Student: The target is a site-specific integrase from Burkholderiales, or possibly one domain of it: MTINRHSKSVTPIHKSYARQMANLWSSCGESKTKHAKTLTKQDIELVLTYIEPRQHAPRNRALLMITYYSGMRVGEVAGLRYKDIVDVDRNIRAEILLLPEITNGAAERTVFISEKLRLELTHYLNVTEFRDPHDKFFYTQKKNSEGFTPNTLAQHFHYLYRRSGVVGATGHSGRRSFIKNLASKGVSVHVLADLAGHKSVATTRQYINKKEDVQRQAVELI

The starting binder is a nanobody: EVQLVESGGGLVQPGGSLRLSCAASGFTISEYSVSWVRQAPGKGLEWIGRINIIGVTFYNPSLKSLVTISRDNSKNTLYLQMNSLRAEDTATYYCATSPYGFTYYLYSDYWGQGTTVTVSS

Predicted starting complex, target first:
Amino acid sequence: MTINRHSKSVTPIHKSYARQMANLWSSCGESKTKHAKTLTKQDIELVLTYIEPRQHAPRNRALLMITYYSGMRVGEVAGLRYKDIVDVDRNIRAEILLLPEITNGAAERTVFISEKLRLELTHYLNVTEFRDPHDKFFYTQKKNSEGFTPNTLAQHFHYLYRRSGVVGATGHSGRRSFIKNLASKGVSVHVLADLAGHKSVATTRQYINKKEDVQRQAVELI
Amino acid sequence: EVQLVESGGGLVQPGGSLRLSCAASGFTISEYSVSWVRQAPGKGLEWIGRINIIGVTFYNPSLKSLVTISRDNSKNTLYLQMNSLRAEDTATYYCATSPYGFTYYLYSDYWGQGTTVTVSS
Repeated sequence: MTINRHSKSVTPIHKSYARQMANLWSSCGESKTKHAKTLTKQDIELVLTYIEPRQHAPRNRALLMITYYSGMRVGEVAGLRYKDIVDVDRNIRAEILLLPEITNGAAERTVFISEKLRLELTHYLNVTEFRDPHDKFFYTQKKNSEGFTPNTLAQHFHYLYRRSGVVGATGHSGRRSFIKNLASKGVSVHVLADLAGHKSVATTRQYINKKEDVQRQAVELI
Repeated sequence: EVQLVESGGGLVQPGGSLRLSCAASGFTISEYSVSWVRQAPGKGLEWIGRINIIGVTFYNPSLKSLVTISRDNSKNTLYLQMNSLRAEDTATYYCATSPYGFTYYLYSDYWGQGTTVTVSS
């Protein structure tokens, strides 16, 4: 029985260079995620309560949920097209391949769609008219072909959180909460780095809870 | 063990009132969004309403004037008050936890066994 294994060997020189580049890049985008407010269950319910009686409720729910349950960056969410997330049978994909055009030139990665997220995205899909596989999945108030830009979606999240009374939350809060929640459930740093699209586990380790009771409980496992 | 147990059903005359209870054990009911759902004989599931973890209630618009959902956290219990009952309200009534974020779906991790309400003279 053979386990499928990806081998991406890096020479010692490349490992040192990769650490230097990761340090340079951590202050550009991931630093904002690291410092964003983590969303509690109560925070999520405040946002959903605000959204429910207002226009575009299915879209706004799906936007919140995709960042929170998949950890996608706001710019990546803004770039998603119908064909990226919906299969030929009109079902939400179990996995989304984010190509460099969506990751803004960063490495491609696979995003996994949980059952809870799939249900929210399916609801949005069922109440939204799409004309072309290349249409943006998340529309604006205009015709669906335009969608959000990264900047307009970031401002949209800022608006939603402020109007909901979730102080300190930003468009980065969903992704931070995704990473932080999985870390708190004991997901290994290497799996979490892959899910978050971190080039170095050093970036991922900044999210890991170091509380003594977690460490104490871990030594009791053997 | 995690459980939801509905009670308070029975036979009631048209125009009457009834309060159903949903007692939670093994978990704290106020930490979840909880819905009331009913199923009339031979019919599909019908969502009645929901109370979320911050205490906000949402109702099926067709039932809003007839029902009230409340929660007593000290008793770990959810209530459904029904007024002006009609024969069409005859159904099995369930409470169910709902994942937050699913206002349009009756998705639930835990369901009770249900309590039957019969409205008949």

Where does it sit?

Tutor: On a helical surface that mixes charged target residues, such as Lys41, Glu45 and Glu52, with nonpolar ones, such as Ile44 and Leu119. Numbering is sequential along each chain, with no antibody scheme. Every structure and binding effect we discuss is computed rather than measured.

Student: How does the first candidate, N52Q/T103H, fare?

Tutor: Binder Asn52, in CDR2, hydrogen-bonds to target Glu45 and Thr49, while Thr103, in CDR3, bonds to target Glu52 and Arg61. The pair underperforms in silico, so the start remains the incumbent, our best design so far. No reliable pose emerges. Larger side chains may spoil the hydrogen-bond geometry, but neither substitution can be blamed alone.

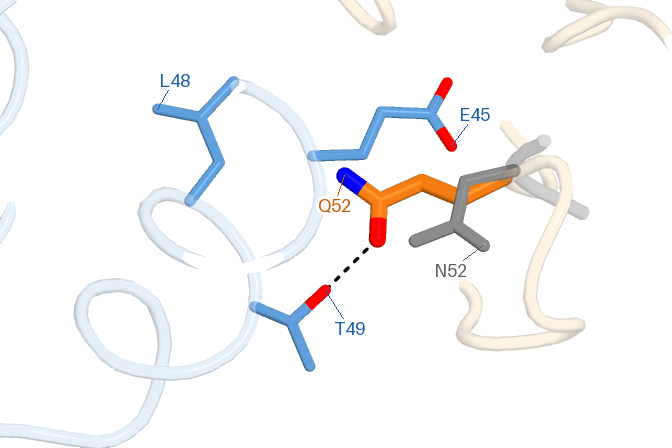
N52Q is shown with the old side chain gray, the new one orange, and target Glu45, Leu48 and Thr49 blue. In every panel, a dashed line is a polar contact in that particular model; a bond that most other predictions lack is treated as absent in the text.

Student: What about I54R?

Tutor: Ile54 of CDR2 rests against target Gln42, Glu45 and Leu46. Arginine is predicted to impair binding. Its placement is uncertain, though a long, charged chain plausibly suits the target's leucine less than a compact, nonpolar one does.

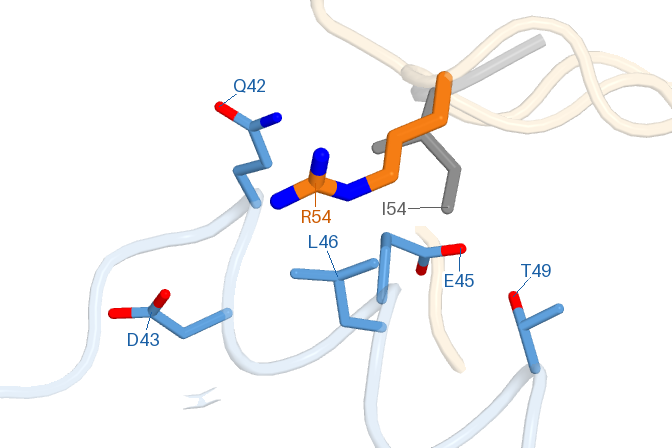
I54R is laid onto the earlier pose, near target Gln42, Glu45 and Leu46.

Student: And F58P, in the same loop?

Tutor: The binder's Phe58 lies against target Thr49 and Glu52. This candidate is inferior by the score and has no dependable pose. Proline removes both the ring and a backbone hydrogen-bond donor, so either packing or local shape could suffer.

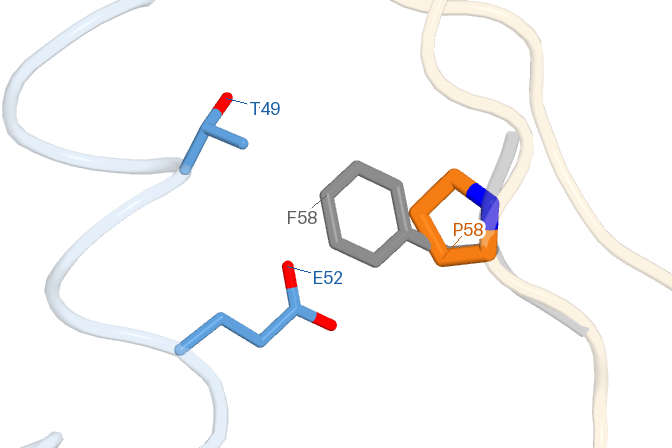
F58P is laid onto the earlier pose, beside target Thr49 and Glu52.

Student: What happens with Y32L/Y100F?

Tutor: Tyr32 in CDR1 has no lasting contact, while Tyr100 in CDR3 touches target Lys41 and Ile44. The pair outperforms the start in silico and becomes the incumbent. The new Leu32 also lacks a steady partner, Phe100 meets target Ile44 and Leu48, and binder Phe102 leaves target Lys116. Dropping the hydroxyl probably suits that nonpolar patch, although the credit belongs to the pair.

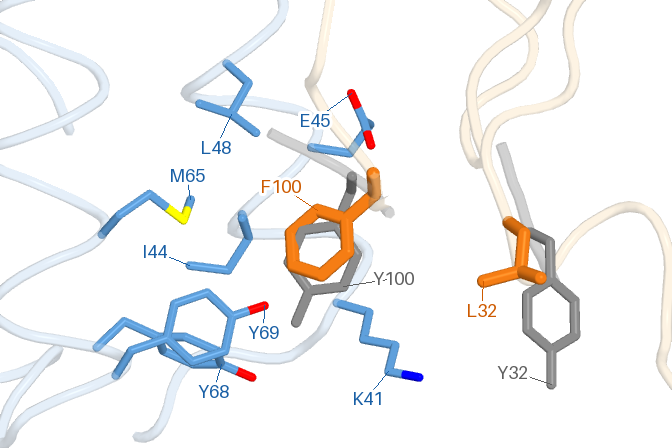
Y32L/Y100F is shown with target residues including Lys41, Ile44, Leu48 and Met65.

Student: How does P99D compare with that?

Tutor: Pro99, in CDR3, makes no consistent contact. Aspartate is predicted to improve binding and is carried forward. It forms salt bridges with target Lys41 and Lys116. The pose shifts, with binder Phe100 reaching target Met65 and binder Thr103 gaining a hydrogen bond to target Glu52. A negative charge between two lysines is the likely reason, though removing proline may also relax the loop.

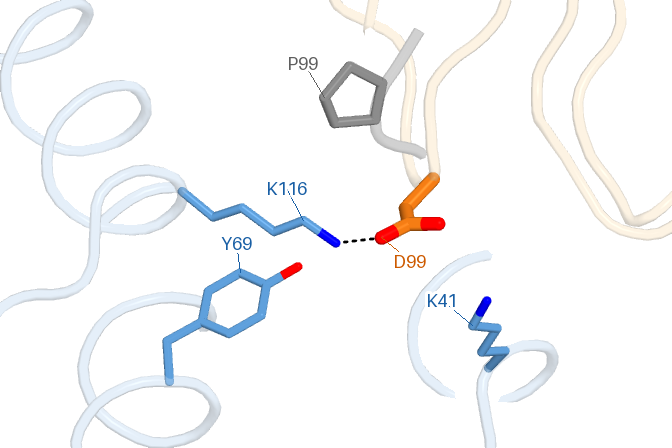
P99D appears beside target Lys41, Tyr69 and Lys116.

Student: What does N52R do?

Tutor: The incumbent's Asn52 sits against target Glu45 and hydrogen-bonds to target Thr49. Arginine is expected to hurt badly, and the complex cannot be placed with confidence. Nearby target glutamates might seem to invite a positive charge, but the position probably needs a short side chain, which would fit the earlier glutamine candidate too.

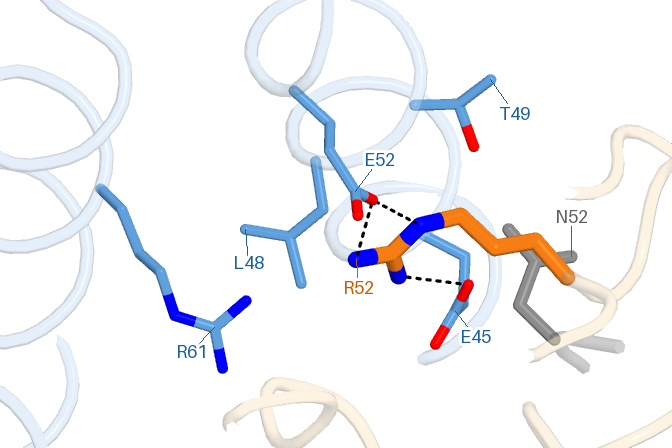
N52R is drawn with target Glu45, Thr49, Glu52 and Arg61.

Student: And S108Y?

Tutor: Ser108 of CDR3 has no stable partner on the target. The candidate is superior by the score and takes over as incumbent. The tyrosine has none either, so direct contact does not explain the gain. Elsewhere, binder Phe102 trades target Glu120 for Glu52 and Ala57, and target Gln42 passes from binder Ile54 to Ile53. The effect may be indirect, through loop shape.

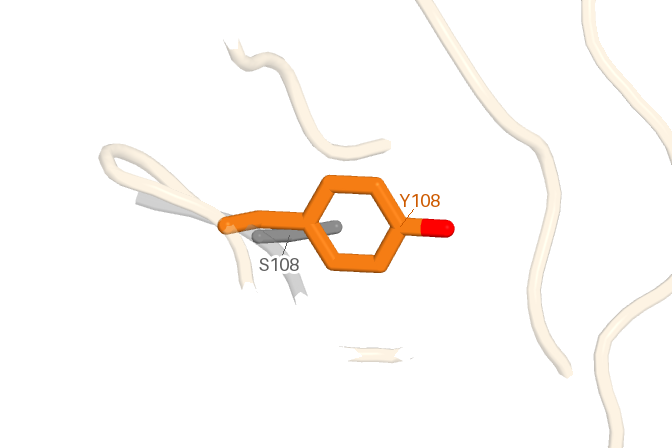
S108Y is shown with no target residue close enough to draw.

Student: How about L32D/T103V?

Tutor: Binder Leu32 now grazes target Lys41, and binder Thr103 hydrogen-bonds to target Glu52 through both backbone and side chain. Together the substitutions underperform in silico. The new Asp32 makes a salt bridge with that lysine, but Val103 hardly reaches the glutamate, and binder Phe102 loses target Glu52 and Ala57. Valine resembles threonine without the hydroxyl, so lost hydrogen bonding may outweigh the new bridge, though the two effects are not separated.

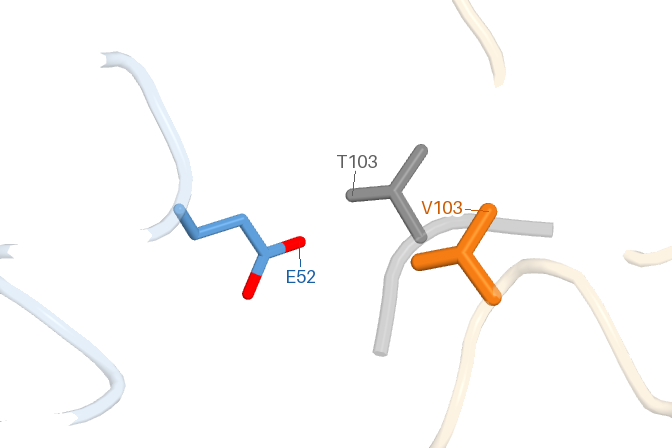
T103V is shown next to target Glu52.

Student: What comes of F100I?

Tutor: The binder's Phe100 nestles among target Lys41, Ile44, Leu48 and Met65. Isoleucine is predicted to impair binding severely. It keeps the first two and adds target Tyr68, but loses Leu48 and Met65. The pose moves, and binder Asn52 parts from target Glu45 and Thr49. Being nonpolar seems insufficient here without the ring's reach and flat shape.

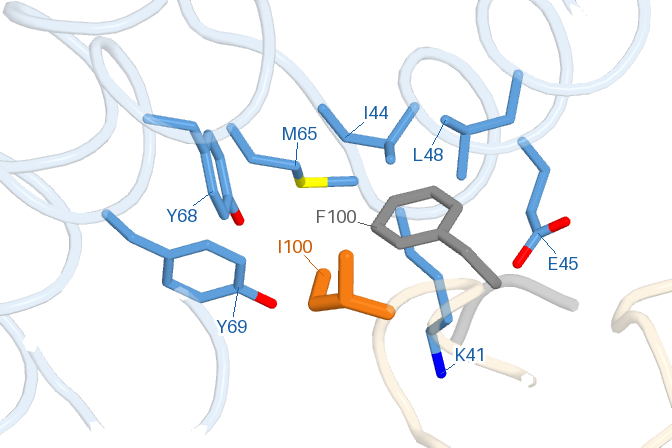
F100I is drawn among target Ile44, Leu48, Met65 and Tyr68.

Student: And R50W?

Tutor: Arg50, in CDR2, forms a salt bridge with target Glu52. By the score, tryptophan is far inferior. It finds no steady contact, and the same glutamate also loses its packing with binder Phe102 and its backbone hydrogen bond with binder Thr103. The charge pair probably anchors this whole cluster, which a neutral ring cannot do.

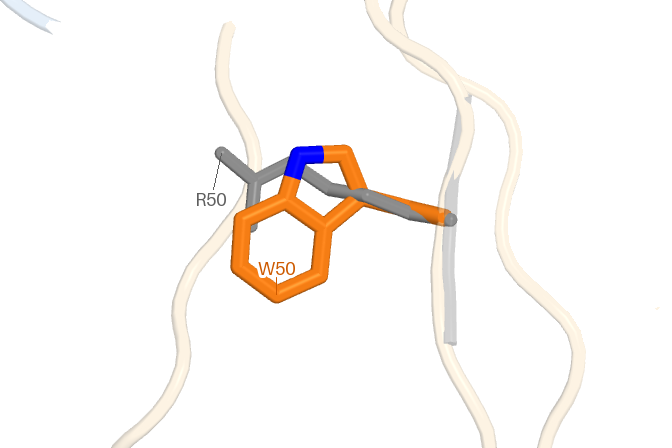
R50W is shown with the old binder laid onto the new pose and no target residue close enough to draw.

Student: What about F102M?

Tutor: Phe102 of CDR3 contacts target Glu52, Ala57, Arg61 and His123. Methionine comes out about level in silico, so the incumbent stays. It retains only target Arg61 and His123, but its long, flexible chain may fill enough of the ring's space.

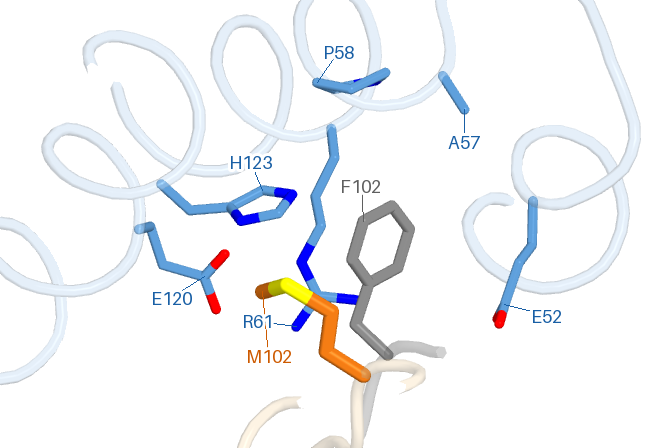
F102M appears with target Glu52, Ala57, Arg61 and His123.

Student: And F102L?

Tutor: It replaces the same ring, with the same partners, and is expected to hurt. Leucine keeps only target Arg61, while binder Thr103 loses its backbone bond to target Glu52. Compared with methionine, this shorter, branched chain misses target His123, which suggests that reach matters.

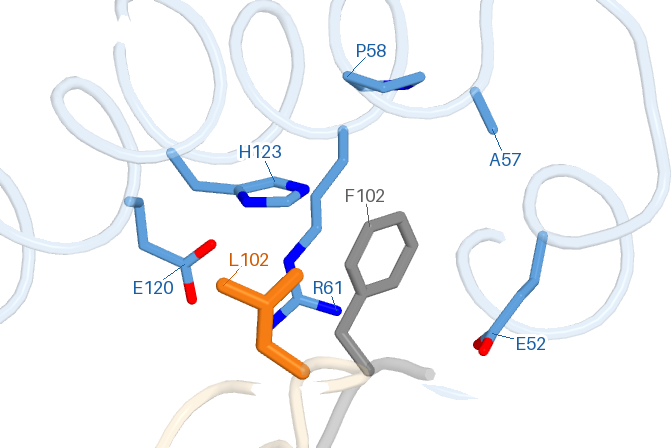
F102L appears with target Glu52, Ala57, Arg61 and His123.

Student: How does F58Y/F100Y fare?

Tutor: Binder Phe58 touches target Thr49 and Glu52, and binder Phe100 touches target Lys41, Ile44, Leu48 and Met65. Adding a hydroxyl to each makes the candidate underperform heavily in silico. Tyr58 keeps only the glutamate, while Tyr100 lies against target Ile44, Tyr69 and Lys116. The pose shifts and binder Asn52 loses its contacts. The nonpolar patch may reject a hydroxyl, consistent with Y32L/Y100F, but neither comparison isolates that substitution.

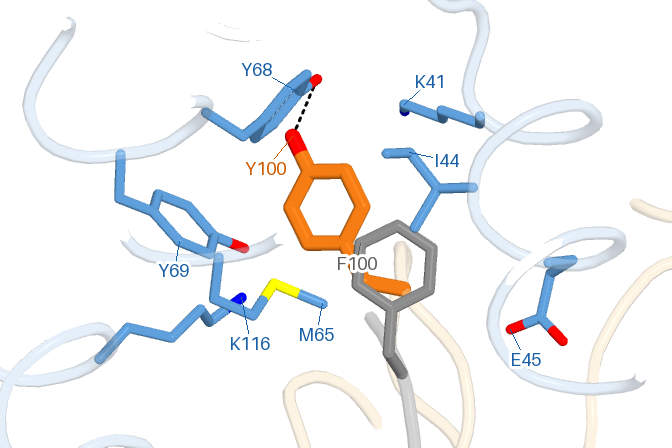
F100Y is drawn near target Ile44, Met65, Tyr69 and Lys116.

Student: What does E31Q change?

Tutor: Glu31, in CDR1, uses its backbone to hydrogen-bond to target Lys41. Predicted binding is essentially unchanged, and the incumbent stands. Glutamine makes the same bond, presumably because a backbone contact depends little on side-chain charge.

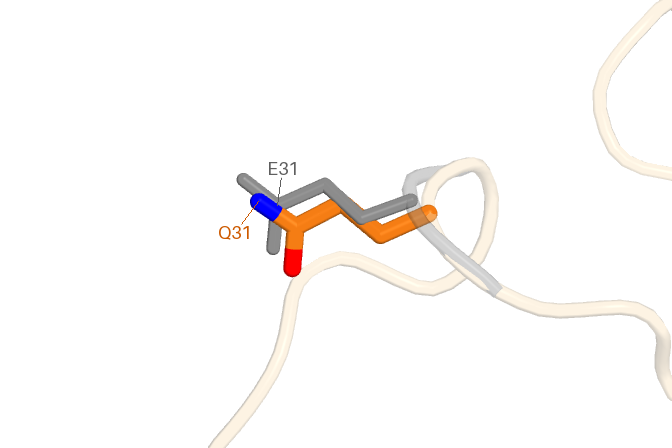
E31Q is shown with no target residue near enough to draw.

Student: And I53F/D109E?

Tutor: Ile53 in CDR2 leans on target Lys41, Gln42 and Glu45, and Asp109 in CDR3 just brushes target Lys116. The pair is predicted to impair binding greatly. The new Phe53 keeps those partners, Glu109 settles against target Lys116, and CDR3 gains hydrogen bonds. However, binder Ile54 loses target Glu45 and Leu46, and binder Val56 loses target Thr49. The bulkier ring may lift its neighbours away, although either substitution could be responsible.

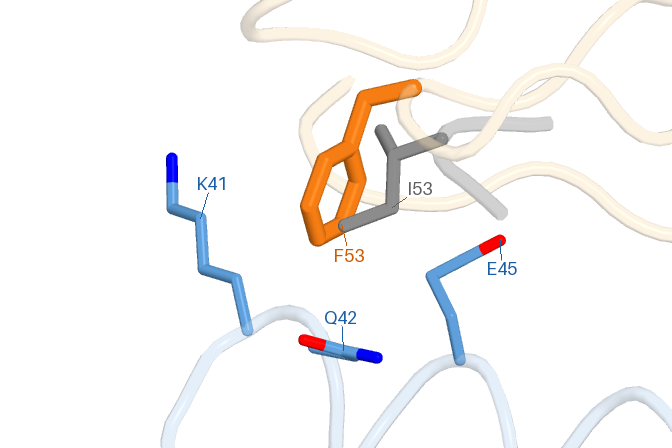
I53F is shown beside target Lys41, Gln42 and Glu45.

Student: What about D99E?

Tutor: Binder Asp99 rests on target Lys41 and forms salt bridges with it and target Lys116. Glutamate is roughly equal by the score, so aspartate stays. The longer chain keeps those contacts and adds a hydrogen bond to target Tyr69, to no evident benefit. Charge appears to matter more than length.

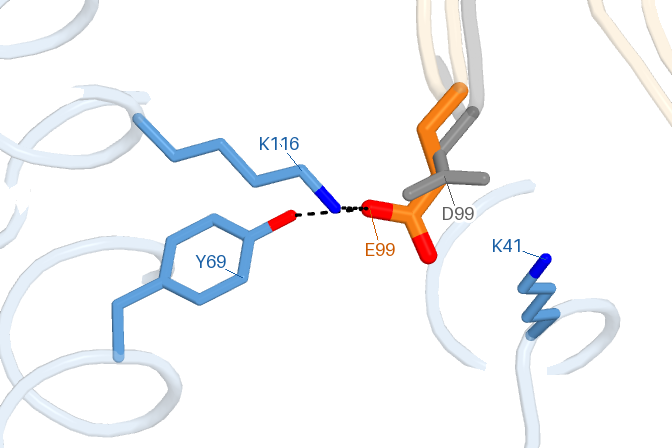
D99E appears beside target Lys41, Tyr69 and Lys116.

Student: Which design ranks best overall?

Tutor: The one carrying Y32L/P99D/Y100F/S108Y, which is far superior to the start by the score: EVQLVESGGGLVQPGGSLRLSCAASGFTISELSVSWVRQAPGKGLEWIGRINIIGVTFYNPSLKSLVTISRDNSKNTLYLQMNSLRAEDTATYYCATSDFGFTYYLYYDYWGQGTTVTVSS

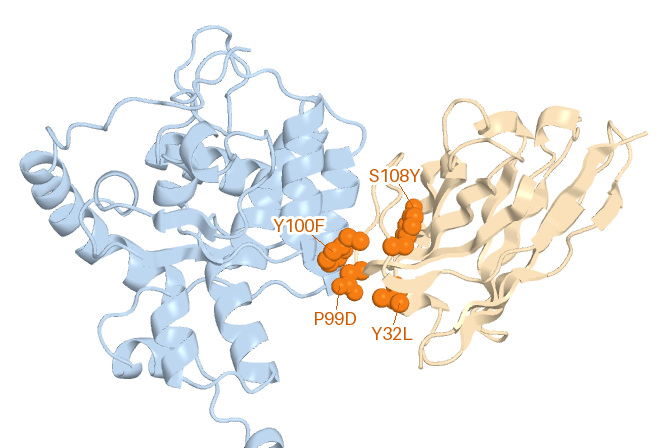
The whole complex is shown with the target pale blue, the binder pale orange, and side chains that differ from the start as orange spheres.

Student: So what does this target want from a binder?

Tutor: The predictions favor nonpolar packing flanked by matched charges. That means an acid of either length at binder position 99, facing target Lys41 and Lys116, and arginine at 50, facing target Glu52. They favor phenylalanine at binder position 100, against target Ile44, Leu48 and Met65, and phenylalanine or methionine at 102, spanning target Arg61 and His123.

Around these, the preferred binder keeps short, polar Asn52 and Thr103 for hydrogen bonds, with Ile53, Ile54, Val56 and Phe58 lying along the target's helix. Its Tyr108 is expected to help without steady contact, its Leu32 is supported only alongside Phe100, and its position 31 accepts glutamate or glutamine.

On the binder, the predictions argue against arginine at 52 or 54, tryptophan at 50, proline at 58, isoleucine at 100 and leucine at 102. Less certainly, since they come from paired substitutions, they also discourage hydroxyls on the rings at 58 and 100, extra bulk at 53, and replacing Thr103.